Q: The target is a DUF402 domain-containing protein from Bacillales, possibly just one domain of it.

Target sequence: MIKLQALKYPDILHYEWEGECLERTDDGMLVWCKPGRKLVHHTKNKVYVMDRPSLEYFSFTEWFTAAMQIENGQIASYYCNVAMPATVHGNVVRFVDLDLDLVKKAESDWQVVDEDEFRDNSVTYQYPEELIHQAVSSLDSLRLKIANGEFPFDETLLRKYVEVVSQSNGNE

Starting minibinder sequence: NRRRRLRAELARLIERFRRFLEIYQRKLRRAPDEESRRETLEQFFRFAERFFANFARVFAELNQ

The two are predicted to dock like this:
Amino acid sequence: MIKLQALKYPDILHYEWEGECLERTDDGMLVWCKPGRKLVHHTKNKVYVMDRPSLEYFSFTEWFTAAMQIENGQIASYYCNVAMPATVHGNVVRFVDLDLDLVKKAESDWQVVDEDEFRDNSVTYQYPEELIHQAVSSLDSLRLKIANGEFPFDETLLRKYVEVVSQSNGNE
Amino acid sequence: NRRRRLRAELARLIERFRRFLEIYQRKLRRAPDEESRRETLEQFFRFAERFFANFARVFAELNQ
């Protein structure tokens, strides 16, 4: 069982949830997040129940995460954060969310979202100028990775773990 | 020179605080519930704490 923590810069615990580590390499971790898992919103002291399974990739070397919502054994949507590379502390994976997101729903094109939030948060959380530049550069790099069909957007992970994602029945 | 750089840094800190206050006021106006208002207030205290730490540091350097 892996605990996942999304932080606001520099280290403010914002969201927390859990999943099963399917694979860990030097480059990243793949986590299977089951239906019925709790999402803790620490800054509002609220708990949500997430009822859709998600295959989630956390890069240790690049500035993104990729969450792949699974329906009927297929990727129904992508939600990718621009984030500082994730770090591992025991059974905890942490990443600093930098607000900029790339999202794709089944029949839509990829869209950048939350640019206004990035602007506000750069002031609210006092991002250094070099962090702002890195976040914007990383968004551009993520766009290219998606456009070129690079891992994990080539569906290699879905094919590798087809039995896991096809059993998304939520029996915990 | 050193004094000019430090005064410029103070001006930037003050401008950042002014921009933050605009964001803070907007978030309070748009807060949909008490939890969101509490979250926004915590953001204010975190910002203020960091701002005054930075202000005090630069102010101390100017008086050396």
């Amino acid at each position: 069982m892996i605990k996942l923590q999304a932080l606001k810069y520099p280290d403010i615990l914002h969201y927390e949830w859990e999943g099963e580590c399917l694979e860990r390499t030097d480059d990243g971790m793949l986590v299977w997040c089951k239906p019925g898992r709790k999402l803790v919103h620490h800054t509002k002291n609220k708990v949500y129940v997430m009822d859709r399974p998600s295959l989630e990739y956390f890069s240790f070397t690049e500035w993104f995460t990729a969450a792949m919502q699974i329906e009927n054994g297929q990727i129904a949507s992508y939600y990718c954060n621009v984030a500082m590379p994730a770090t591992v502390h025991g059974n905890v994976v942490r990443f600093v969310d930098l607000d900029l997101d790339l999202v794709k729903k089944a029949e839509s094109d990829w869209q950048v979202v939350d640019e206004d939030e990035f602007r506000d948060n750069s002031v609210t959380y006092q991002y250094p100028e070099e962090l702002i530049h890195q976040a914007v550069s990383s968004l551009d790099s993520l766009r290219l990775k998606i456009a070129n069909g690079e891992f994990p957007f080539d569906e290699t992970l879905l094919r590798k773990y087809v039995e896991v994602v096809s059993q998304s029945n939520g029996n915990e | 020179n050193r004094r000019r750089r430090l005064r410029a840094e103070l001006a930037r800190l003050i401008e950042r605080f002014r921009r933050f206050l605009e964001i803070y006021q907007r978030k309070l106006r748009r807060a949909p519930d008490e939890e969101s208002r509490r979250e926004t207030l915590e953001q204010f205290f975190r910002f203020a704490e960091r701002f005054f730490a930075n202000f005090a540091r630069v102010f101390a350097e100017l008086n050396q």

A: Every structure and effect described here comes from computational prediction, not from measurement.

Q: What happens when binder Asp33, in the loop between the helices, changes to Lys?

A: The modelled interface deteriorates. Asp33 forms a salt bridge with target Lys46, whereas the variant cannot be placed reliably. Setting one positive charge opposite another probably turns attraction into repulsion.

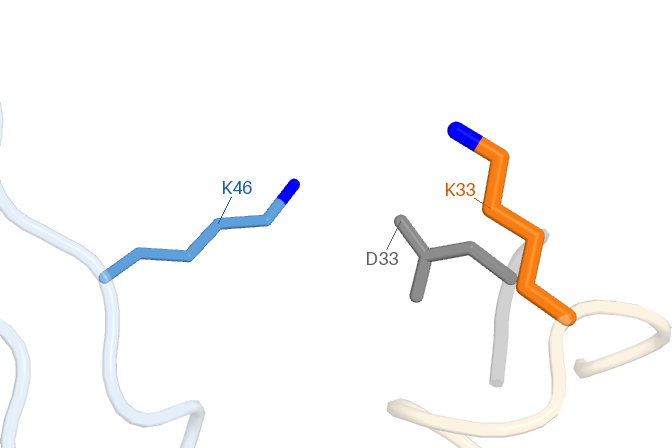
Binder Asp33 to Lys near target Lys46, with the old side chain gray, the new one orange and target residues blue. Only one of the repeated predictions is pictured each time, with dashes for its possible hydrogen bonds; the discussion ignores those that don't recur across predictions.

Q: And Ile23 to Leu, in the binder's first helix?

A: This is predicted to be very harmful. Ile23 rests against Asp120 and Val123 on a target helix, and with Leu the binder's position becomes uncertain. The two side chains are equally large but branch at different atoms, so shape seems to matter here.

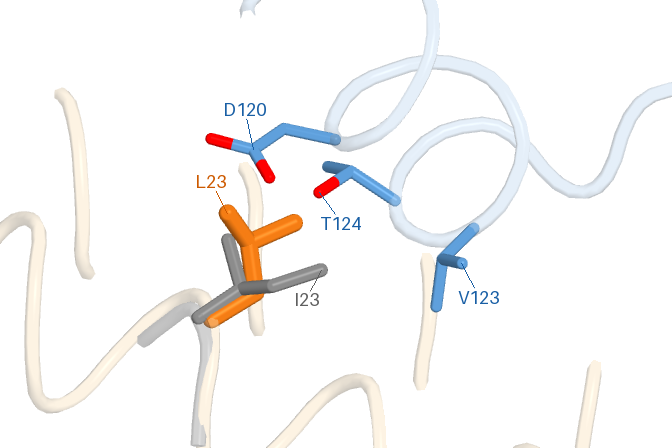
Binder Ile23 to Leu, overlaid on the earlier pose, with target Asp120, Val123 and Thr124.

Q: What about Gln43 to Tyr, in the binder's second helix?

A: The modelled interface deteriorates sharply. Gln43 lies against target Thr124 and hydrogen-bonds to target Tyr125, while the variant has no dependable placement. A bulky, rigid ring may not fit where the flexible amide does.

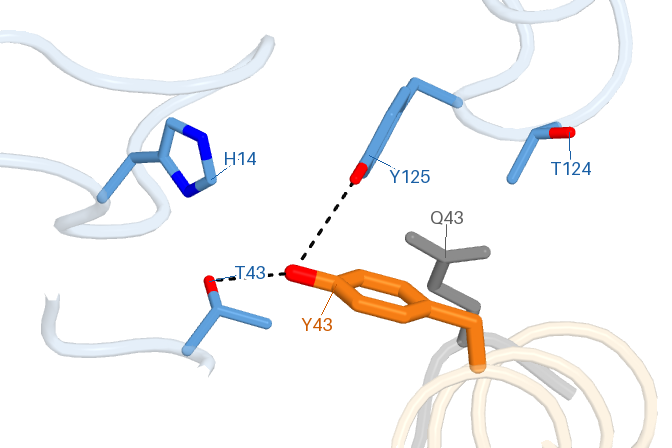
Binder Gln43 to Tyr, with target His14, Thr43, Thr124 and Tyr125.

Q: How does Arg50 to Met, further along that helix, fare?

A: The modelled interface improves, and this variant becomes the working design. Arg50 hydrogen-bonds to the backbone of target Tyr125 and leans on target Gln126, which Met50 only grazes. However, the binder shifts: its Phe47 gains contact with Tyr125, its Phe51 meets Gln126, and its Asn54 hydrogen-bonds to Gln126. Binder Glu35 leaves target Lys44 and Lys46, and binder Glu39 loses its hydrogen bond to target Thr43. The smaller, uncharged side chain may let the helix settle better around Tyr125 and Gln126.

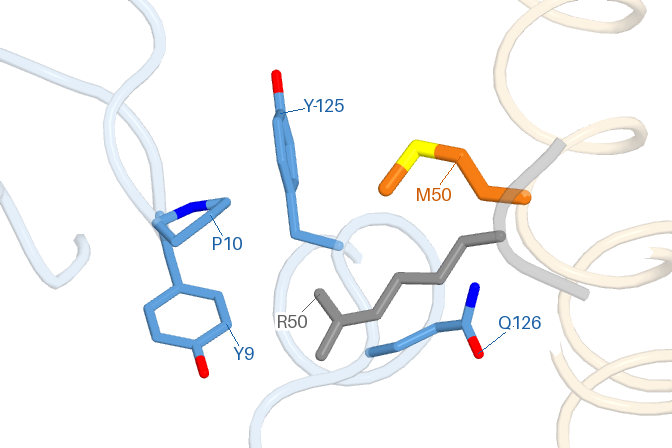
Binder Arg50 to Met, with target Tyr9, Pro10, Tyr125 and Gln126.

Q: With Met50 in place, what does Phe47 to Ile do in the second helix?

A: It is predicted to be harmful. Like Phe, Ile touches target Thr124 and Tyr125. Binder Glu35 and Glu39 even gain salt bridges to target Lys46, and binder Met50 reaches target Ile12. The added contacts apparently do not make up for losing the broad aromatic ring.

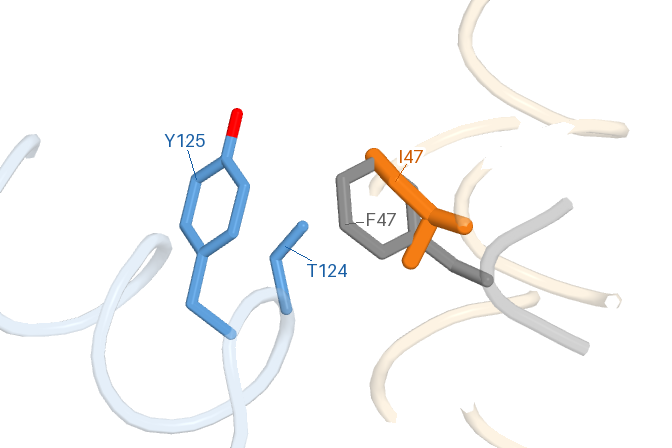
Binder Phe47 to Ile, with target Thr124 and Tyr125.

Q: And Phe51 to Trp, one helical turn along?

A: The modelled interface deteriorates. Phe51 sits against target Gln126. Trp keeps that contact and extends to target Val123, while binder Arg16 gains a hydrogen bond to the backbone of target Ser122. These contacts do not explain the decline.

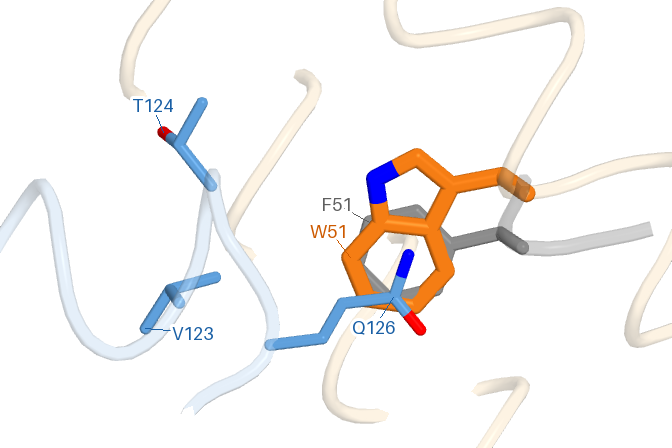
Binder Phe51 to Trp, with target Val123, Thr124 and Gln126.

Q: What comes of Arg19 to Gln, in the first helix?

A: The prediction is that it helps, so Gln19 joins Met50 in the working design. Both side chains lie against target Val123, leaving no change in contacts to account for the gain. A shorter, neutral residue may simply suit that hydrophobic neighbour better.

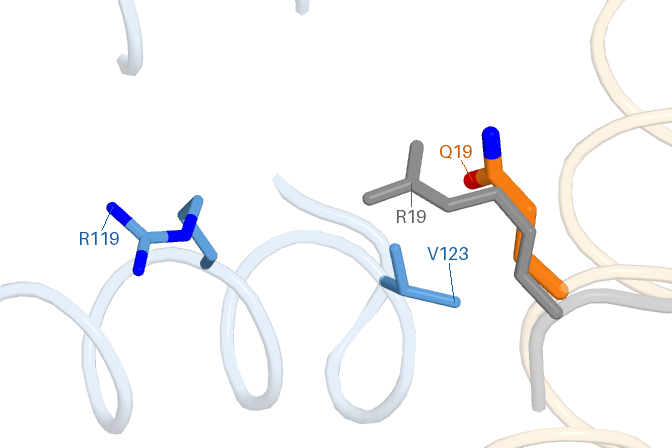
Binder Arg19 to Gln, with target Arg119 and Val123.

Q: Suppose Arg16 to Lys comes together with Phe20 to Ser, both in the first helix?

A: The pair is predicted to be very harmful. In the working design, Arg16 lies along target Gln126 and hydrogen-bonds to the backbone of that residue and of target Tyr127, while Phe20 covers target Thr124. The variant has no trustworthy arrangement on the target. Lys lacks arginine's forked hydrogen-bonding group and Ser lacks a ring, so either substitution could be responsible.

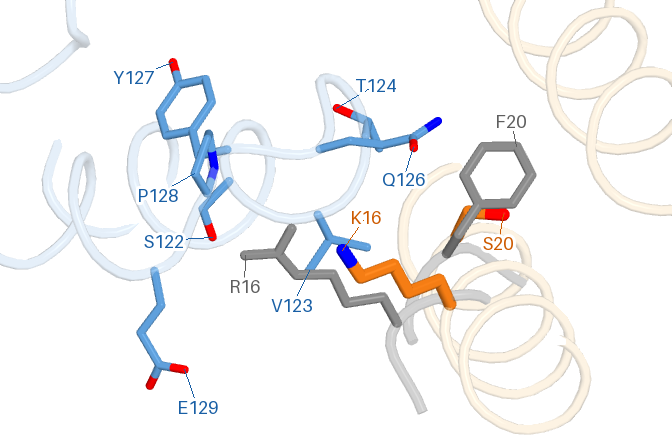
Binder Arg16 to Lys and Phe20 to Ser, with the target stretch from Ser122 to Glu129.

Q: How does Phe51 to Trp fare now that Gln19 is present?

A: Again the modelled interface deteriorates. Trp adds target Val123 to the existing contact with target Gln126. Binder Arg16 gains a backbone hydrogen bond to target Ser122 but loses the one to Gln126, which suggests that the larger ring disturbs its surroundings.

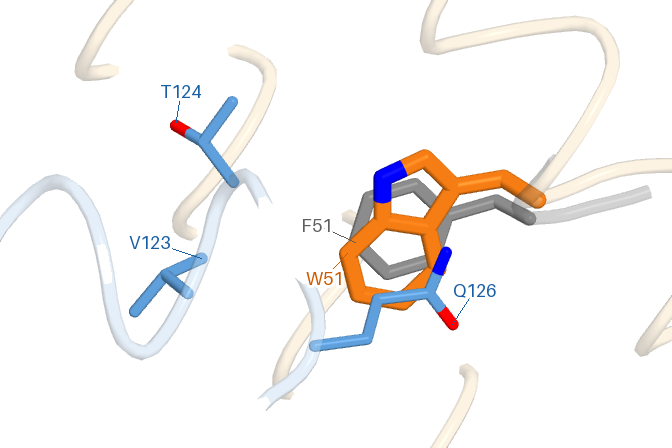
Binder Phe51 to Trp, with target Val123, Thr124 and Gln126.

Q: What about Arg12 to Lys in the first helix, with Asn54 to Thr in the second?

A: Together they improve the modelled interface, and both enter the working design. Neither Arg nor Lys at binder position 12 touches the target consistently, and Thr54 hydrogen-bonds to target Gln126 just as Asn did. The contacts do not reveal why the pair helps, and neither substitution can take the credit alone.

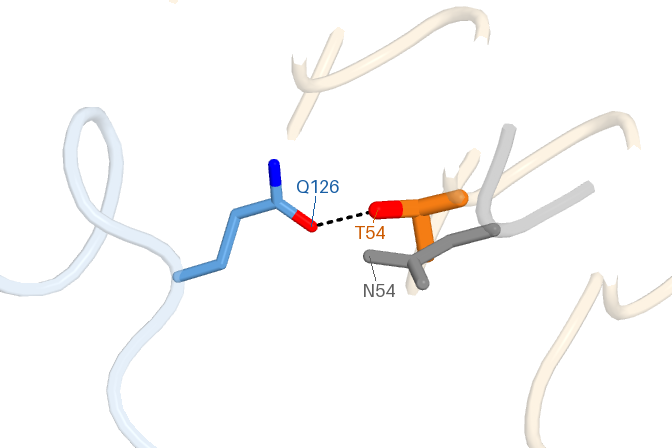
Binder Asn54 to Thr, with target Gln126.

Q: And Ile14 to Thr, in the first helix, combined with Phe51 to Trp?

A: This combination is predicted to be harmful. Binder position 14 has no lasting target contact with either side chain, while Trp51 again touches target Val123 as well as Gln126. The result resembles those for Trp51 alone, making it the likelier cause.

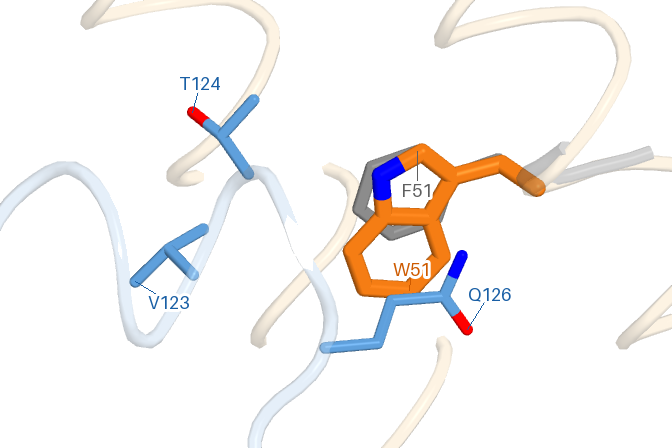
Binder Phe51 to Trp, with target Val123, Thr124 and Gln126.

Q: What does Phe47 to Ile do in the current working design?

A: Here the modelled interface deteriorates greatly. Ile47 keeps target Thr124 but loses target Tyr125, and binder Phe20 also comes away from Thr124. Binder Glu35 and Glu39 again form salt bridges with target Lys46, yet these seem a poor exchange for the aromatic contacts.

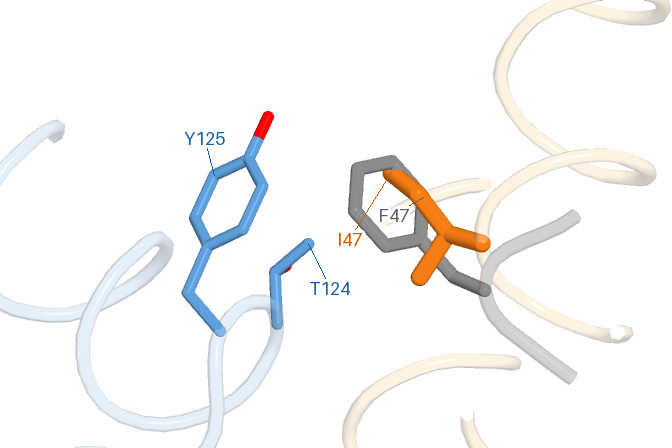
Binder Phe47 to Ile, with target Thr124 and Tyr125.

Q: What about Ile14 to Thr by itself?

A: It is predicted to be harmless, though no real gain, so the working design keeps Ile. Neither side chain engages the target steadily. This supports Trp51 as the source of the earlier pair's decline.

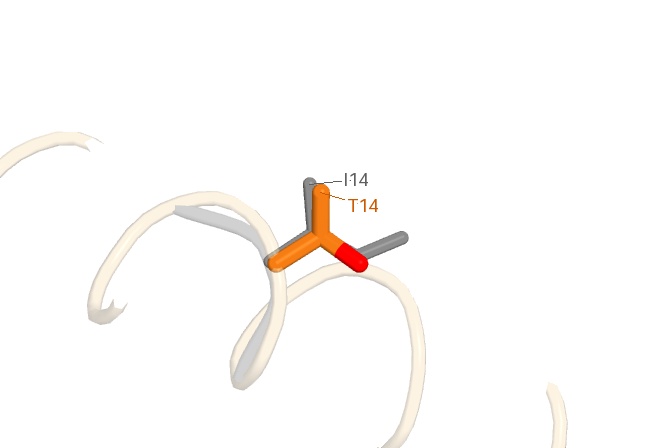
Binder Ile14 to Thr, with no target residue near enough to be drawn.

Q: How do Glu39 to Asp and Phe47 to Ile fare together in the second helix?

A: The predicted harm is large. Glu39 has no stable target partner in the working design, and Asp only brushes target Lys44. Ile47 retains the contacts with target Thr124 and Tyr125. Since Ile47 alone does comparable damage, Asp39 need not be at fault.

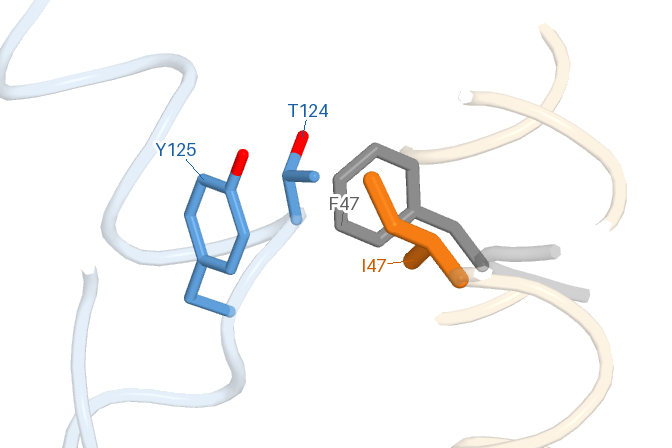
Binder Phe47 to Ile, with target Thr124 and Tyr125.

Q: And Phe47 to Ile paired with Phe51 to Trp?

A: The modelled interface is essentially unchanged, and the working design stays as it is. Ile47 still meets target Thr124 and Tyr125. Trp51 keeps target Gln126, adds Val123 and hydrogen-bonds to the backbone of Thr124, while binder Thr54 also settles against Gln126. In exchange, binder Arg16 loses its side-on contact with Gln126 and its bond to the target Tyr127 backbone, and binder Gln19 leaves Val123.

Each substitution is harmful alone, so they appear to compensate for each other. Perhaps the smaller residue at 47 makes room for the larger ring one turn away.

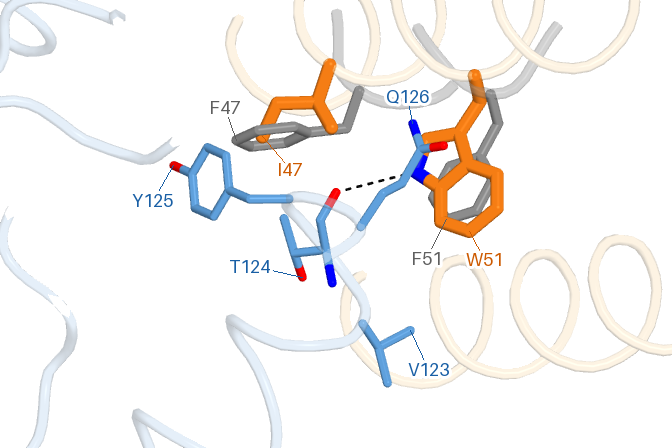
Binder Phe51 to Trp and Phe47 to Ile, with target Val123, Thr124, Tyr125 and Gln126.

Q: What happens with Phe20 to His, in the first helix?

A: The modelled interface deteriorates severely. Phe20 lies over target Thr124, but with His the prediction cannot settle on where the binder sits. Histidine is aromatic but smaller and more polar, so the site probably needs a large hydrophobic surface. That would also fit the variant containing Ser20.

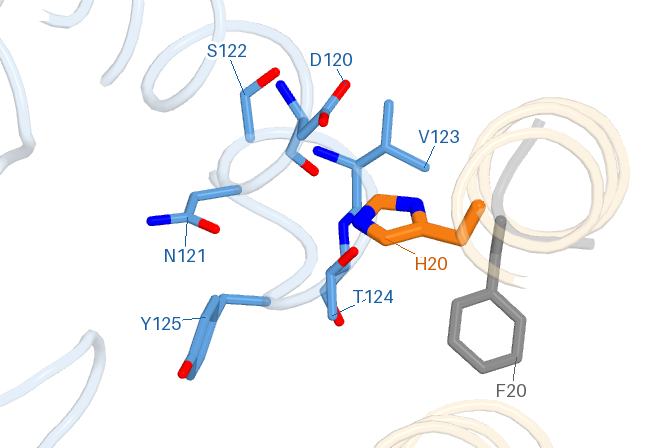
Binder Phe20 to His, overlaid on the earlier pose, with the target stretch from Asp120 to Tyr125.

Q: What about Leu13 to Arg in the first helix, with Arg46 to Glu in the second?

A: This pair is predicted to be harmful. Leu13 only skims target Gln126, whereas Arg13 hydrogen-bonds to it. Binder Arg46 lightly touches target Thr43, and Glu46 has no regular target contact. The new hydrogen bond does not secure a gain, and the cost could come from either the lost leucine or the charge reversal.

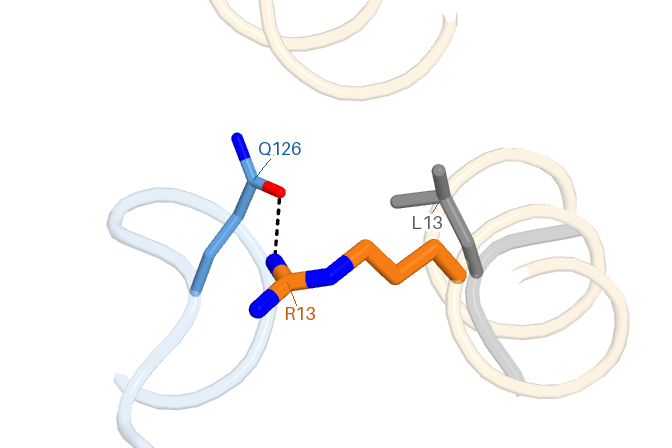
Binder Leu13 to Arg, with target Gln126.

Q: And Ile23 to Val together with Phe47 to Tyr, one in each helix?

A: A steep deterioration follows in the modelled interface. The shorter Val23 keeps target Asp120 but no longer reaches target Val123. Tyr47 preserves the contacts with target Thr124 and Tyr125 and adds a hydrogen bond to the latter. Losing Val123 is a plausible cause, given the result with Leu23, but the new hydroxyl could also be costly.

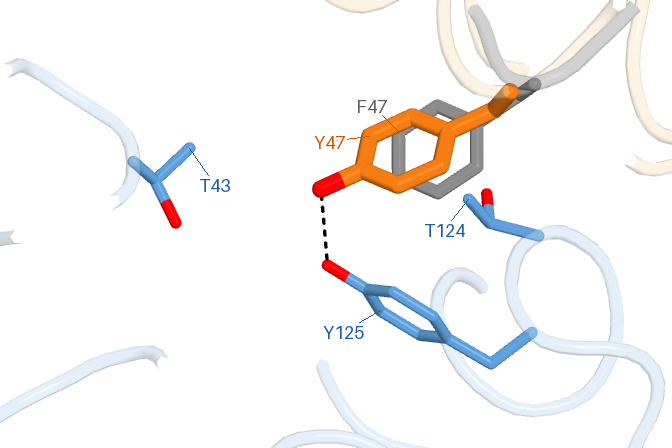
Binder Phe47 to Tyr, with target Thr43, Thr124 and Tyr125.

Q: What do Arg16 to Val and Ile23 to His do in the first helix?

A: They are predicted to be very harmful, and the complex can no longer be modelled with confidence. Val16 cannot supply arginine's hydrogen bonds to the backbone of target Gln126 and Tyr127. His23 puts a polar ring where Ile fits against target Asp120 and Val123. Either could explain the result.

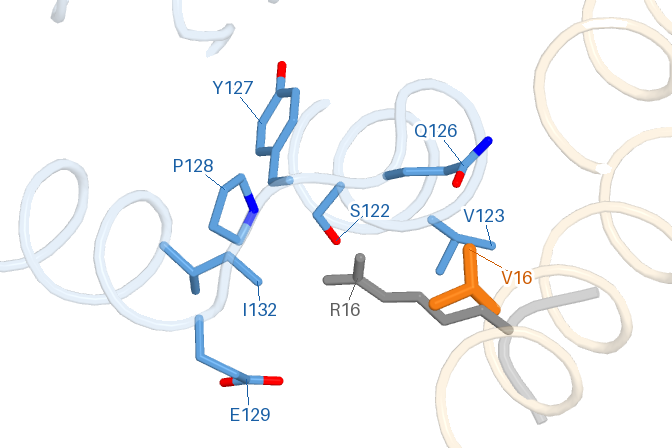
Binder Arg16 to Val, overlaid on the earlier pose, with nearby target residues including Gln126, Tyr127 and Pro128.

Q: Which design is best overall?

A: It is the working design carrying Arg12 to Lys, Arg19 to Gln, Arg50 to Met and Asn54 to Thr. Its modelled interface is far better than the starting one and is predicted with confidence.

Final sequence: NRRRRLRAELAKLIERFRQFLEIYQRKLRRAPDEESRRETLEQFFRFAEMFFATFARVFAELNQ

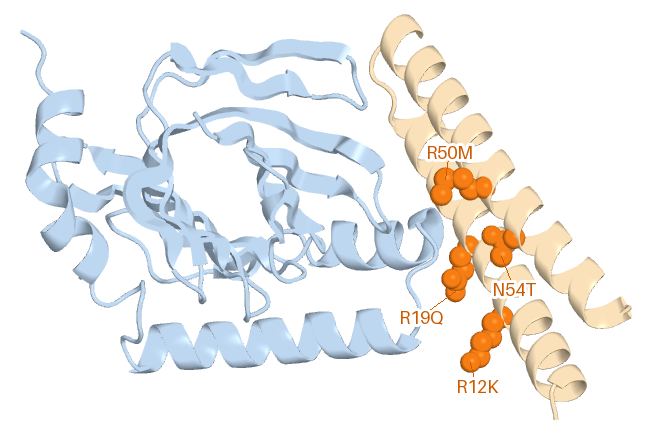
The whole final complex, with the target pale blue, the binder pale orange and the side chains that differ from the start shown as orange spheres.

Q: What does this target want from a binder?

A: The predictions favor two helices gripping the target from Asp120 to Tyr127. In the binder's first helix, they favor Phe20 as a large hydrophobic cover for target Thr124, Ile23 for its fit against target Asp120 and Val123, and neutral Gln19 beside Val123. Binder Arg16 bonds to the backbone of target Gln126 and Tyr127, and binder Arg26 pairs with Asp120. Their individual value is less certain, since Arg16 changes only alongside other substitutions and Arg26 never changes.

In the binder's second helix, the predictions favor aromatic Phe47 against target Thr124 and Tyr125, uncharged Met50 by target Ile12, and Phe51 against target Gln126, with a small polar residue such as Thr54 hydrogen-bonding to Gln126.

They disfavor small or polar residues at binder position 20, reshaping Ile23, and introducing Ile47 or Trp51 without the other, although even together those only break even. In the starting design, Lys33 and Tyr43 are unfavorable too. Extra salt bridges or hydrogen bonds do not guarantee a better modelled interface, and preserving the close fit around target Val123 to Gln126 appears to matter more.